Side-chain changes in a minibinder against a thioredoxin family protein

The target was a thioredoxin family protein, or possibly one domain of it, with this sequence: MHNDSIYNDKICDESTYSTYIHQNGMHHNDIKVLRDHIILANPNLGTAENTDKWWLLGTSGCHLCDIAEQIIMQFQAVQPITYKNVDIADFDESLMMAFATTIPVILTPSKRLNYPFSVMDLQQLLT

The starting design was a 92-residue minibinder: MTNAQRKKKVERAIAAAILLAEKLLKRAIKAEAESSSERIRKRAHEIRDEALKLLPMLKETYNLLMANPDPDGVRIRREKTDELMARAQALR

Computed backbone of the complex, before any changes:
Amino acid sequence: MHNDSIYNDKICDESTYSTYIHQNGMHHNDIKVLRDHIILANPNLGTAENTDKWWLLGTSGCHLCDIAEQIIMQFQAVQPITYKNVDIADFDESLMMAFATTIPVILTPSKRLNYPFSVMDLQQLLT
Amino acid sequence: MTNAQRKKKVERAIAAAILLAEKLLKRAIKAEAESSSERIRKRAHEIRDEALKLLPMLKETYNLLMANPDPDGVRIRREKTDELMARAQALR
Repeated sequence: MHNDSIYNDKICDESTYSTYIHQNGMHHNDIKVLRDHIILANPNLGTAENTDKWWLLGTSGCHLCDIAEQIIMQFQAVQPITYKNVDIADFDESLMMAFATTIPVILTPSKRLNYPFSVMDLQQLLT
Repeated sequence: MTNAQRKKKVERAIAAAILLAEKLLKRAIKAEAESSSERIRKRAHEIRDEALKLLPMLKETYNLLMANPDPDGVRIRREKTDELMARAQALR
């Protein structure tokens, strides 16, 4: 529950984090920093079970998130990836609001992909 | 921008407003129950009351968007969503 330390950094507040999320050409190191912030808010994601998975950021009741998950499941039929649903409602308010208008979002350990995407776009995440 | 793209943006905006209103509601309920400050409890009660009004309106807006996907329906729901989001953000 307690994860307020990441929201006290200059990257943690809603406006700074929203700018970071919308930046074109996010670098591999930028993705690692982002995933580390999410792990601070959701420590279960940092375990060996989850840390190498694709994370599908979304929330319940999100129609586009349901569509995105269906596309990932279609991709799983031909590629051996694993993913974890990450509900942004569990994030602190600033982090939640930074993602709220861009979900669904896939975060791999090194890459980010915002919906809309196709199975071909998912293939690009493996390269 | 196509109408389908506009509709998707409105869907995302509604979801964002629901997320914010739900987080505010939970925080307000906790603050009203736990704070030793009368002023904080009174403000929390006001936030709770407003969030409880906003959530059904947002859910109705979503249902109407899905039922009326033509350009006029999308525009009407975008305008309503903007209004409701502004009300939610005023509670932050």

The site on the target included the stretch from Thr59 to Leu64, a partly helical region between Ile88 and Ile103, and the loop residue Tyr115. It offered hydrophobic side chains, accessible backbone groups and the acidic Glu93, and the binder met it mainly with its first helix.

All structures and outcomes here were computed, and none was measured in an experiment. Each variant carried one change to the template, meaning the best design up to that point, and was compared with it.

1. With Lys23→Ile, in the binder's first helix, predicted binding came out far weaker than for the template. The lysine had hydrogen-bonded to the backbone of target Ala89 and Phe91 while resting against Glu93 and Met96. An isoleucine side chain cannot donate hydrogen bonds, which may explain why the variant had no reliable placement on the target.

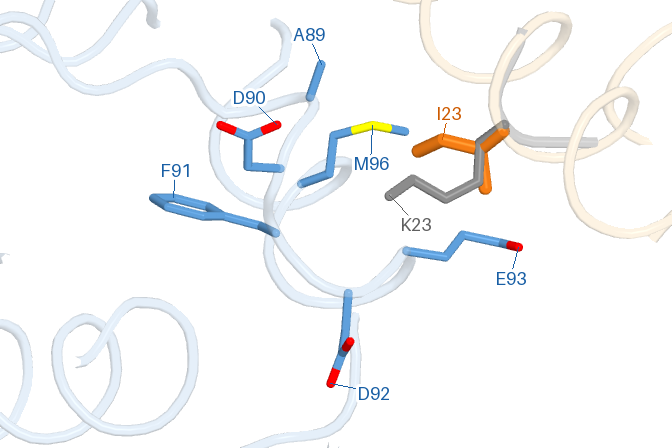
Lys23→Ile laid onto the template's pose, with the old side chain gray, the new one orange and target residues, including Ala89, Phe91 and Glu93, blue. These views use one predicted model apiece and draw its polar contacts as dashes; the description keeps to bonds found in a majority of the models.

2. For Lys23→Met, the predicted affinity showed a steep decline from the template. Methionine is unbranched and flexible like lysine, yet no convincing complex emerged. Shape alone therefore seemed unable to replace the charged amino group that had bonded to the target's backbone.

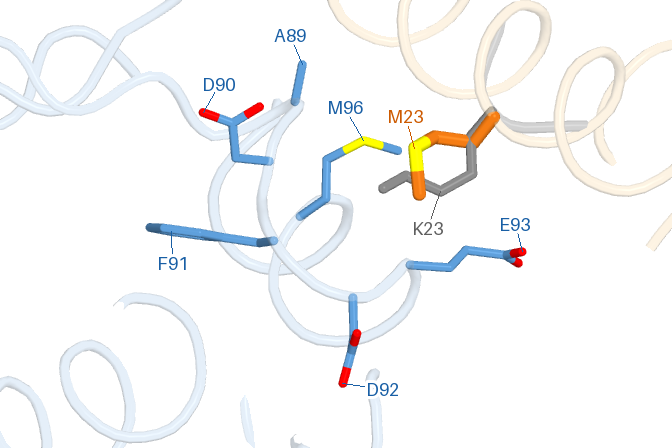
Lys23→Met laid onto the template's pose, beside target Ala89, Phe91, Glu93 and Met96.

3. Modelled binding strength for the Glu11→Gln variant, altered in the first helix, seemed far lower than for the template. The glutamate had only grazed target His63 and Leu64, but its neutral counterpart left the binder's position uncertain. Such light contacts did not explain so large a loss.

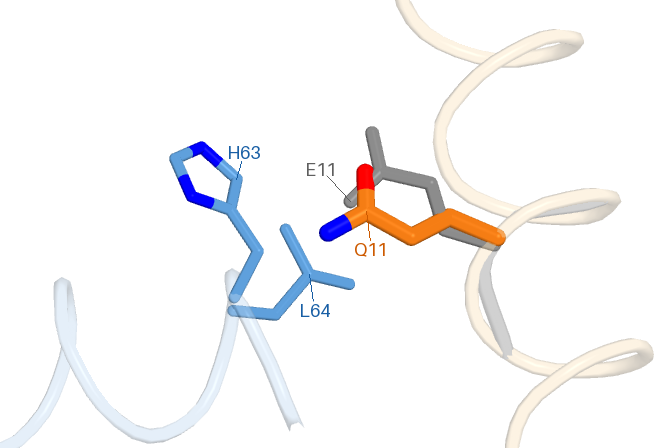
Glu11→Gln laid onto the template's pose, near target His63 and Leu64.

4. The interaction made by the Arg12→Val variant was predicted to lose much of the template's strength. From the first helix, arginine had lain against target Leu64 and Thr101 and hydrogen-bonded to the backbone of Ile103 and Tyr115. The variant could not be placed reliably, plausibly because short, nonpolar valine offered neither the reach nor the donors.

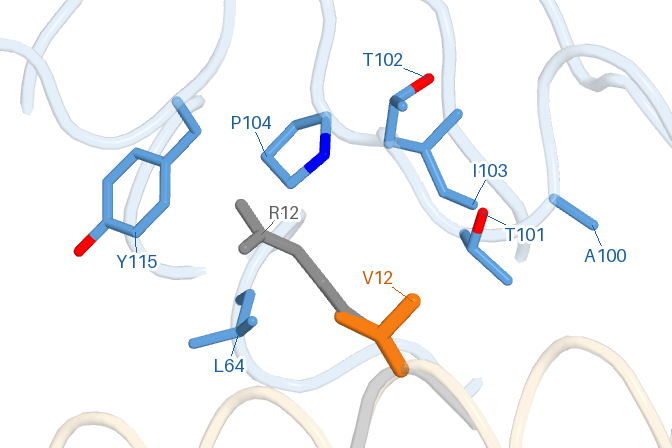
Arg12→Val laid onto the template's pose, among target Leu64, Thr101, Ile103 and Tyr115.

5. With Tyr62→Phe, in the binder's second helix, computed binding came out weaker than for the template. The change removed a hydroxyl from a residue that had merely brushed target His63. No dependable bound arrangement resulted, and that marginal contact gave little clue why.

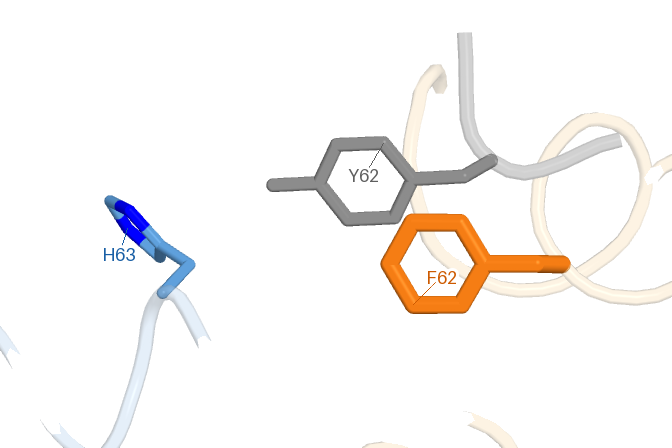
Tyr62→Phe laid onto the template's pose, near target His63.

6. For Ala15→Asn, in the first helix, the predicted affinity showed a large improvement over the template. Alanine had made no consistent contact, whereas asparagine just reached target Gly61 and Cys62. A small polar amide may have suited that loop, though the contacts were too faint to explain the size of the gain. This variant became the template.

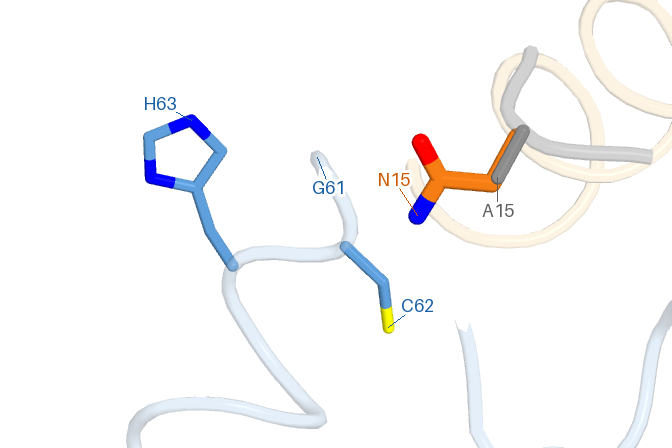
Ala15→Asn beside target Gly61, Cys62 and His63.

7. Computed binding strength for the Leu20→Phe variant seemed much lower than for the template. This first-helix leucine had rested on target Met97, and with phenylalanine the binding mode became uncertain. Both side chains are hydrophobic, so the bulk and rigidity of the ring were the likelier trouble.

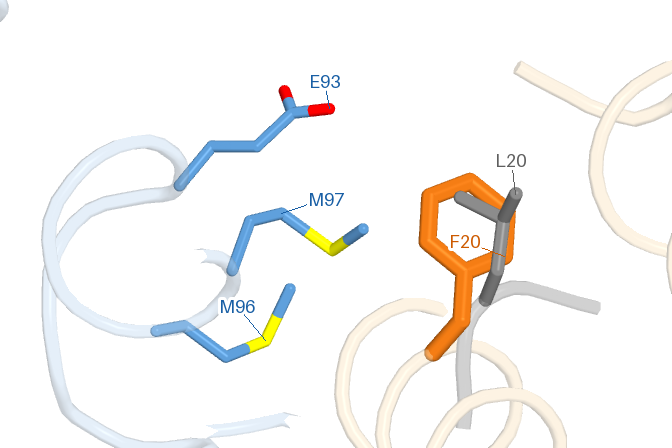
Leu20→Phe beside target Glu93, Met96 and Met97.

8. The interaction made by the Arg12→Gln variant was predicted to gain strength over the template. Glutamine kept the contacts with target Leu64 and Thr101 and the hydrogen bond to the Ile103 backbone, but bonded to the backbone of Thr102 in place of Tyr115. Its amide, both donor and acceptor, may have matched this loop better. Binder Lys8 also gained contact with target Tyr115, and binder Ala16 with target Thr101. The change was carried forward.

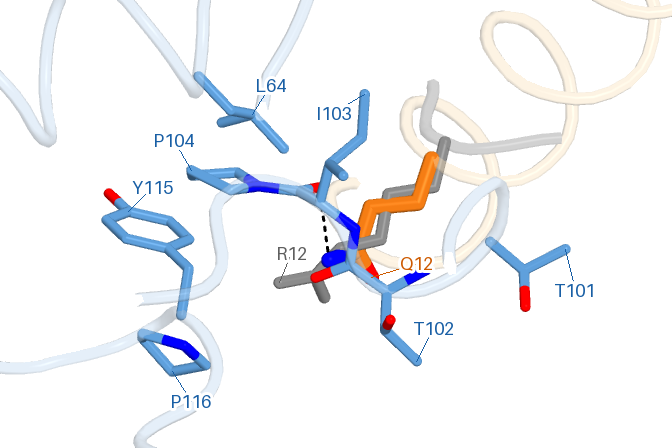
Arg12→Gln among target Leu64, Thr101, Thr102, Ile103 and Tyr115.

9. With Ala16→Phe, predicted binding came out far weaker than for the template. The alanine's methyl group, on the first helix, had sat against target Ala100 and Thr101. The variant found no well-defined position, suggesting that this close approach left no room for a ring.

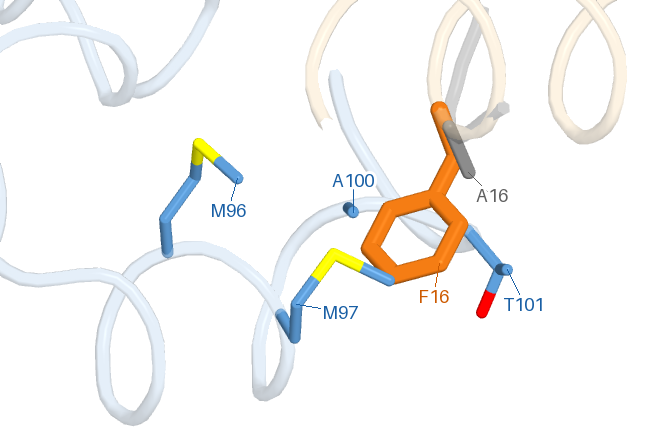
Ala16→Phe laid onto the template's pose, against target Met97, Ala100 and Thr101.

10. For Arg92→Thr, in the loop at the binder's C-terminus, the expected affinity declined sharply from the template. Arginine had leaned on target Glu93 and formed a salt bridge with it. Threonine is short and neutral, and losing the charge pair may be why the modelled complex became unreliable.

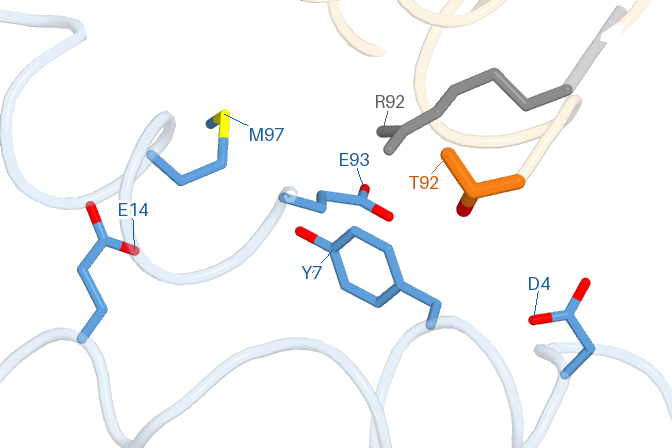
Arg92→Thr with target residues including Glu93 and Met97.

11. Modelled binding strength for the Lys23→Phe variant seemed far lower than for the template. The ring could not reproduce lysine's hydrogen bonds to target Ala89 and Phe91, and no trustworthy placement was found. Branched, linear and aromatic hydrophobes had now all fared poorly here, pointing to a need for the amino group.

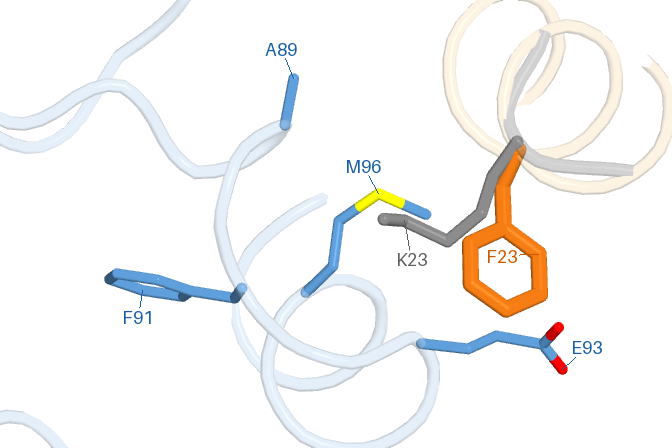
Lys23→Phe laid onto the template's pose, beside target Ala89, Phe91, Glu93 and Met96.

12. When Glu11→Gln was made on the template carrying Asn15 and Gln12, the predicted interaction again lost a great deal of strength. This time both glutamate and glutamine lay against target Leu64, so the contacts offered no explanation. Since the two are similar in shape, the negative charge may have mattered.

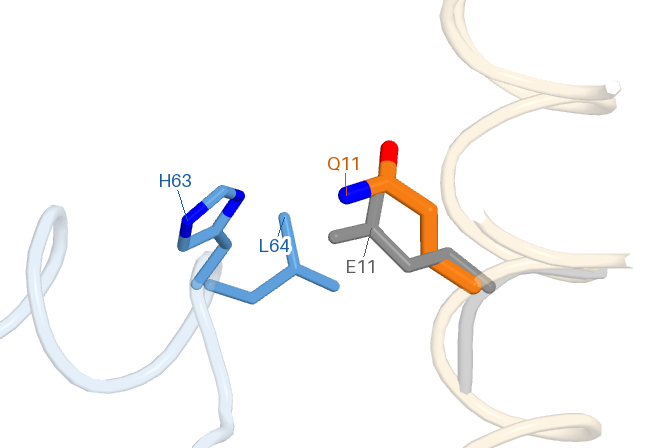
Glu11→Gln beside target His63 and Leu64.

13. With Leu19→Gln, computed binding came out much weaker than for the template. This first-helix leucine had nestled among target Thr59, Ile88, Ala89, Met96 and Ala100, a largely hydrophobic patch. Glutamine made no lasting contact, and the binder sat differently on the target, probably because burying a polar amide there was costly.

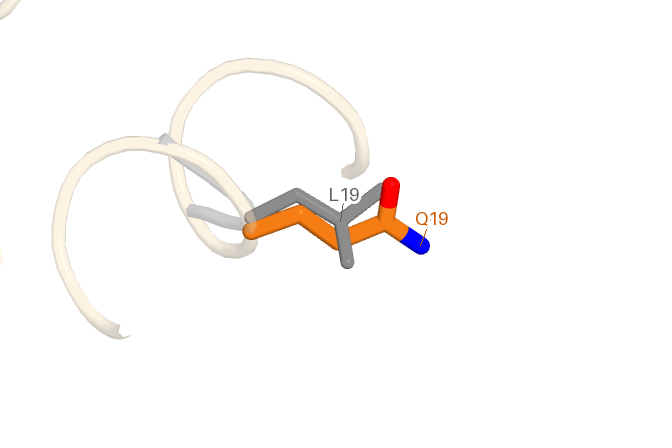
Leu19→Gln with the template laid onto the variant's pose and no target residue close enough to draw.

14. For Ala16→Thr, the predicted affinity fell far below that of the template. Alanine's fit against target Ala100 and Thr101 gave way to an uncertain binding mode. Threonine is much smaller than phenylalanine, so even modest added bulk seemed unwelcome, although its weaker preference for helices could also have contributed.

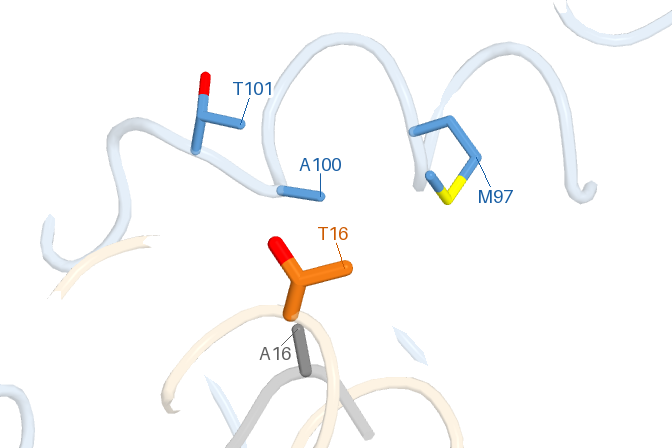
Ala16→Thr against target Met97, Ala100 and Thr101.

15. Computed binding strength for the Ile18→Arg variant seemed higher than for the template. This first-helix isoleucine had not consistently touched the target, whereas arginine hydrogen-bonded to the backbone of target Ser60. Binder Asn15 also settled against target Cys62, so the long polar side chain may have steadied the helix along this loop. The variant became the template.

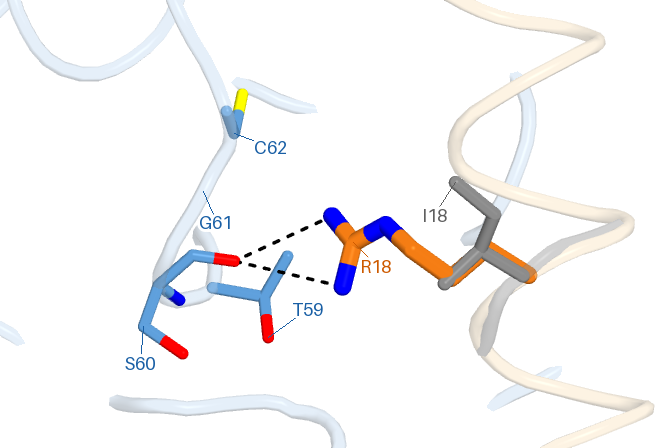
Ile18→Arg beside target Thr59, Ser60, Gly61 and Cys62.

16. The interaction made by the Gln12→Val variant was predicted to lose much of the template's strength. Valine still touched target Thr101 but gave up Leu64 and the backbone hydrogen bonds to Thr102 and Ile103. Binder Asn15 also lost its packing against target Cys62, as did binder Leu19 against target Ala100. As when valine replaced arginine, the position appeared to need a polar group that could reach the target's backbone.

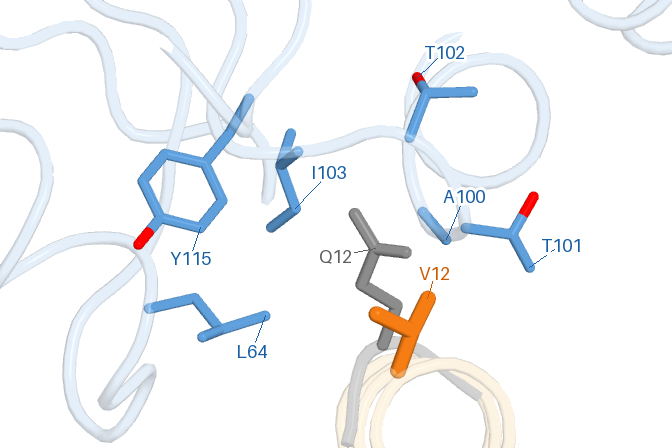
Gln12→Val among target Leu64, Thr101, Thr102 and Ile103.

17. With Ala16→Tyr, predicted binding came out far weaker than for the template. Where alanine had tucked against target Ala100 and Thr101, tyrosine yielded no credible complex. Crowding was the simplest reading, as with phenylalanine and threonine.

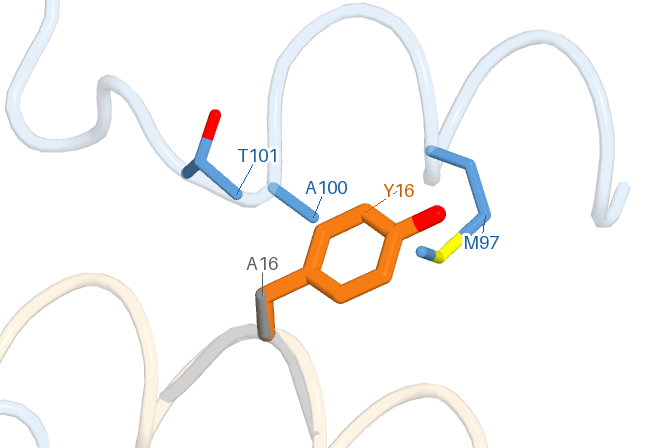
Ala16→Tyr laid onto the template's pose, against target Met97, Ala100 and Thr101.

The best design was variant 15, which combined Ala15→Asn, Arg12→Gln and Ile18→Arg and was predicted to bind far more strongly than the starting design. Its sequence was: MTNAQRKKKVEQAINAARLLAEKLLKRAIKAEAESSSERIRKRAHEIRDEALKLLPMLKETYNLLMANPDPDGVRIRREKTDELMARAQALR

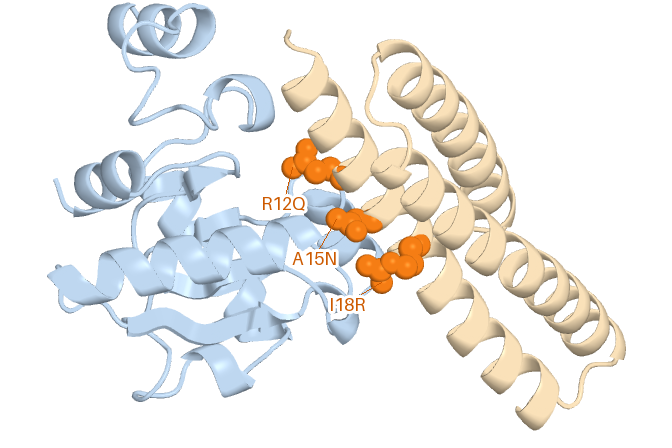
The whole final complex, with the target pale blue, the binder pale orange and the changed side chains Gln12, Asn15 and Arg18 as orange spheres.

Against this target, the predictions favored a helix with a closely fitted nonpolar center. Binder Leu19 covered the patch around target Ile88 and Met96, binder Leu20 met target Met97, and the small binder Ala16 sat against target Ala100 and Thr101.

Around that center, they favored polar side chains that reached the target's loops and backbone. These were glutamine at binder position 12 for target Thr102 and Ile103, asparagine at 15 for Cys62, arginine at 18 for Ser60, and lysine at 23 for Ala89 and Phe91. Binder Arg27 and Arg92 paired with target Glu93, and binder Lys8 lay on target Leu64 and Tyr115, although positions 8 and 27 were never varied.

The predictions disfavored hydrophobic replacements at binder positions 12 and 23, larger residues at 16, a polar amide at 19, an aromatic ring at 20 and a short neutral residue at 92. They also favored keeping binder Glu11 and Tyr62, for reasons the contacts did not reveal.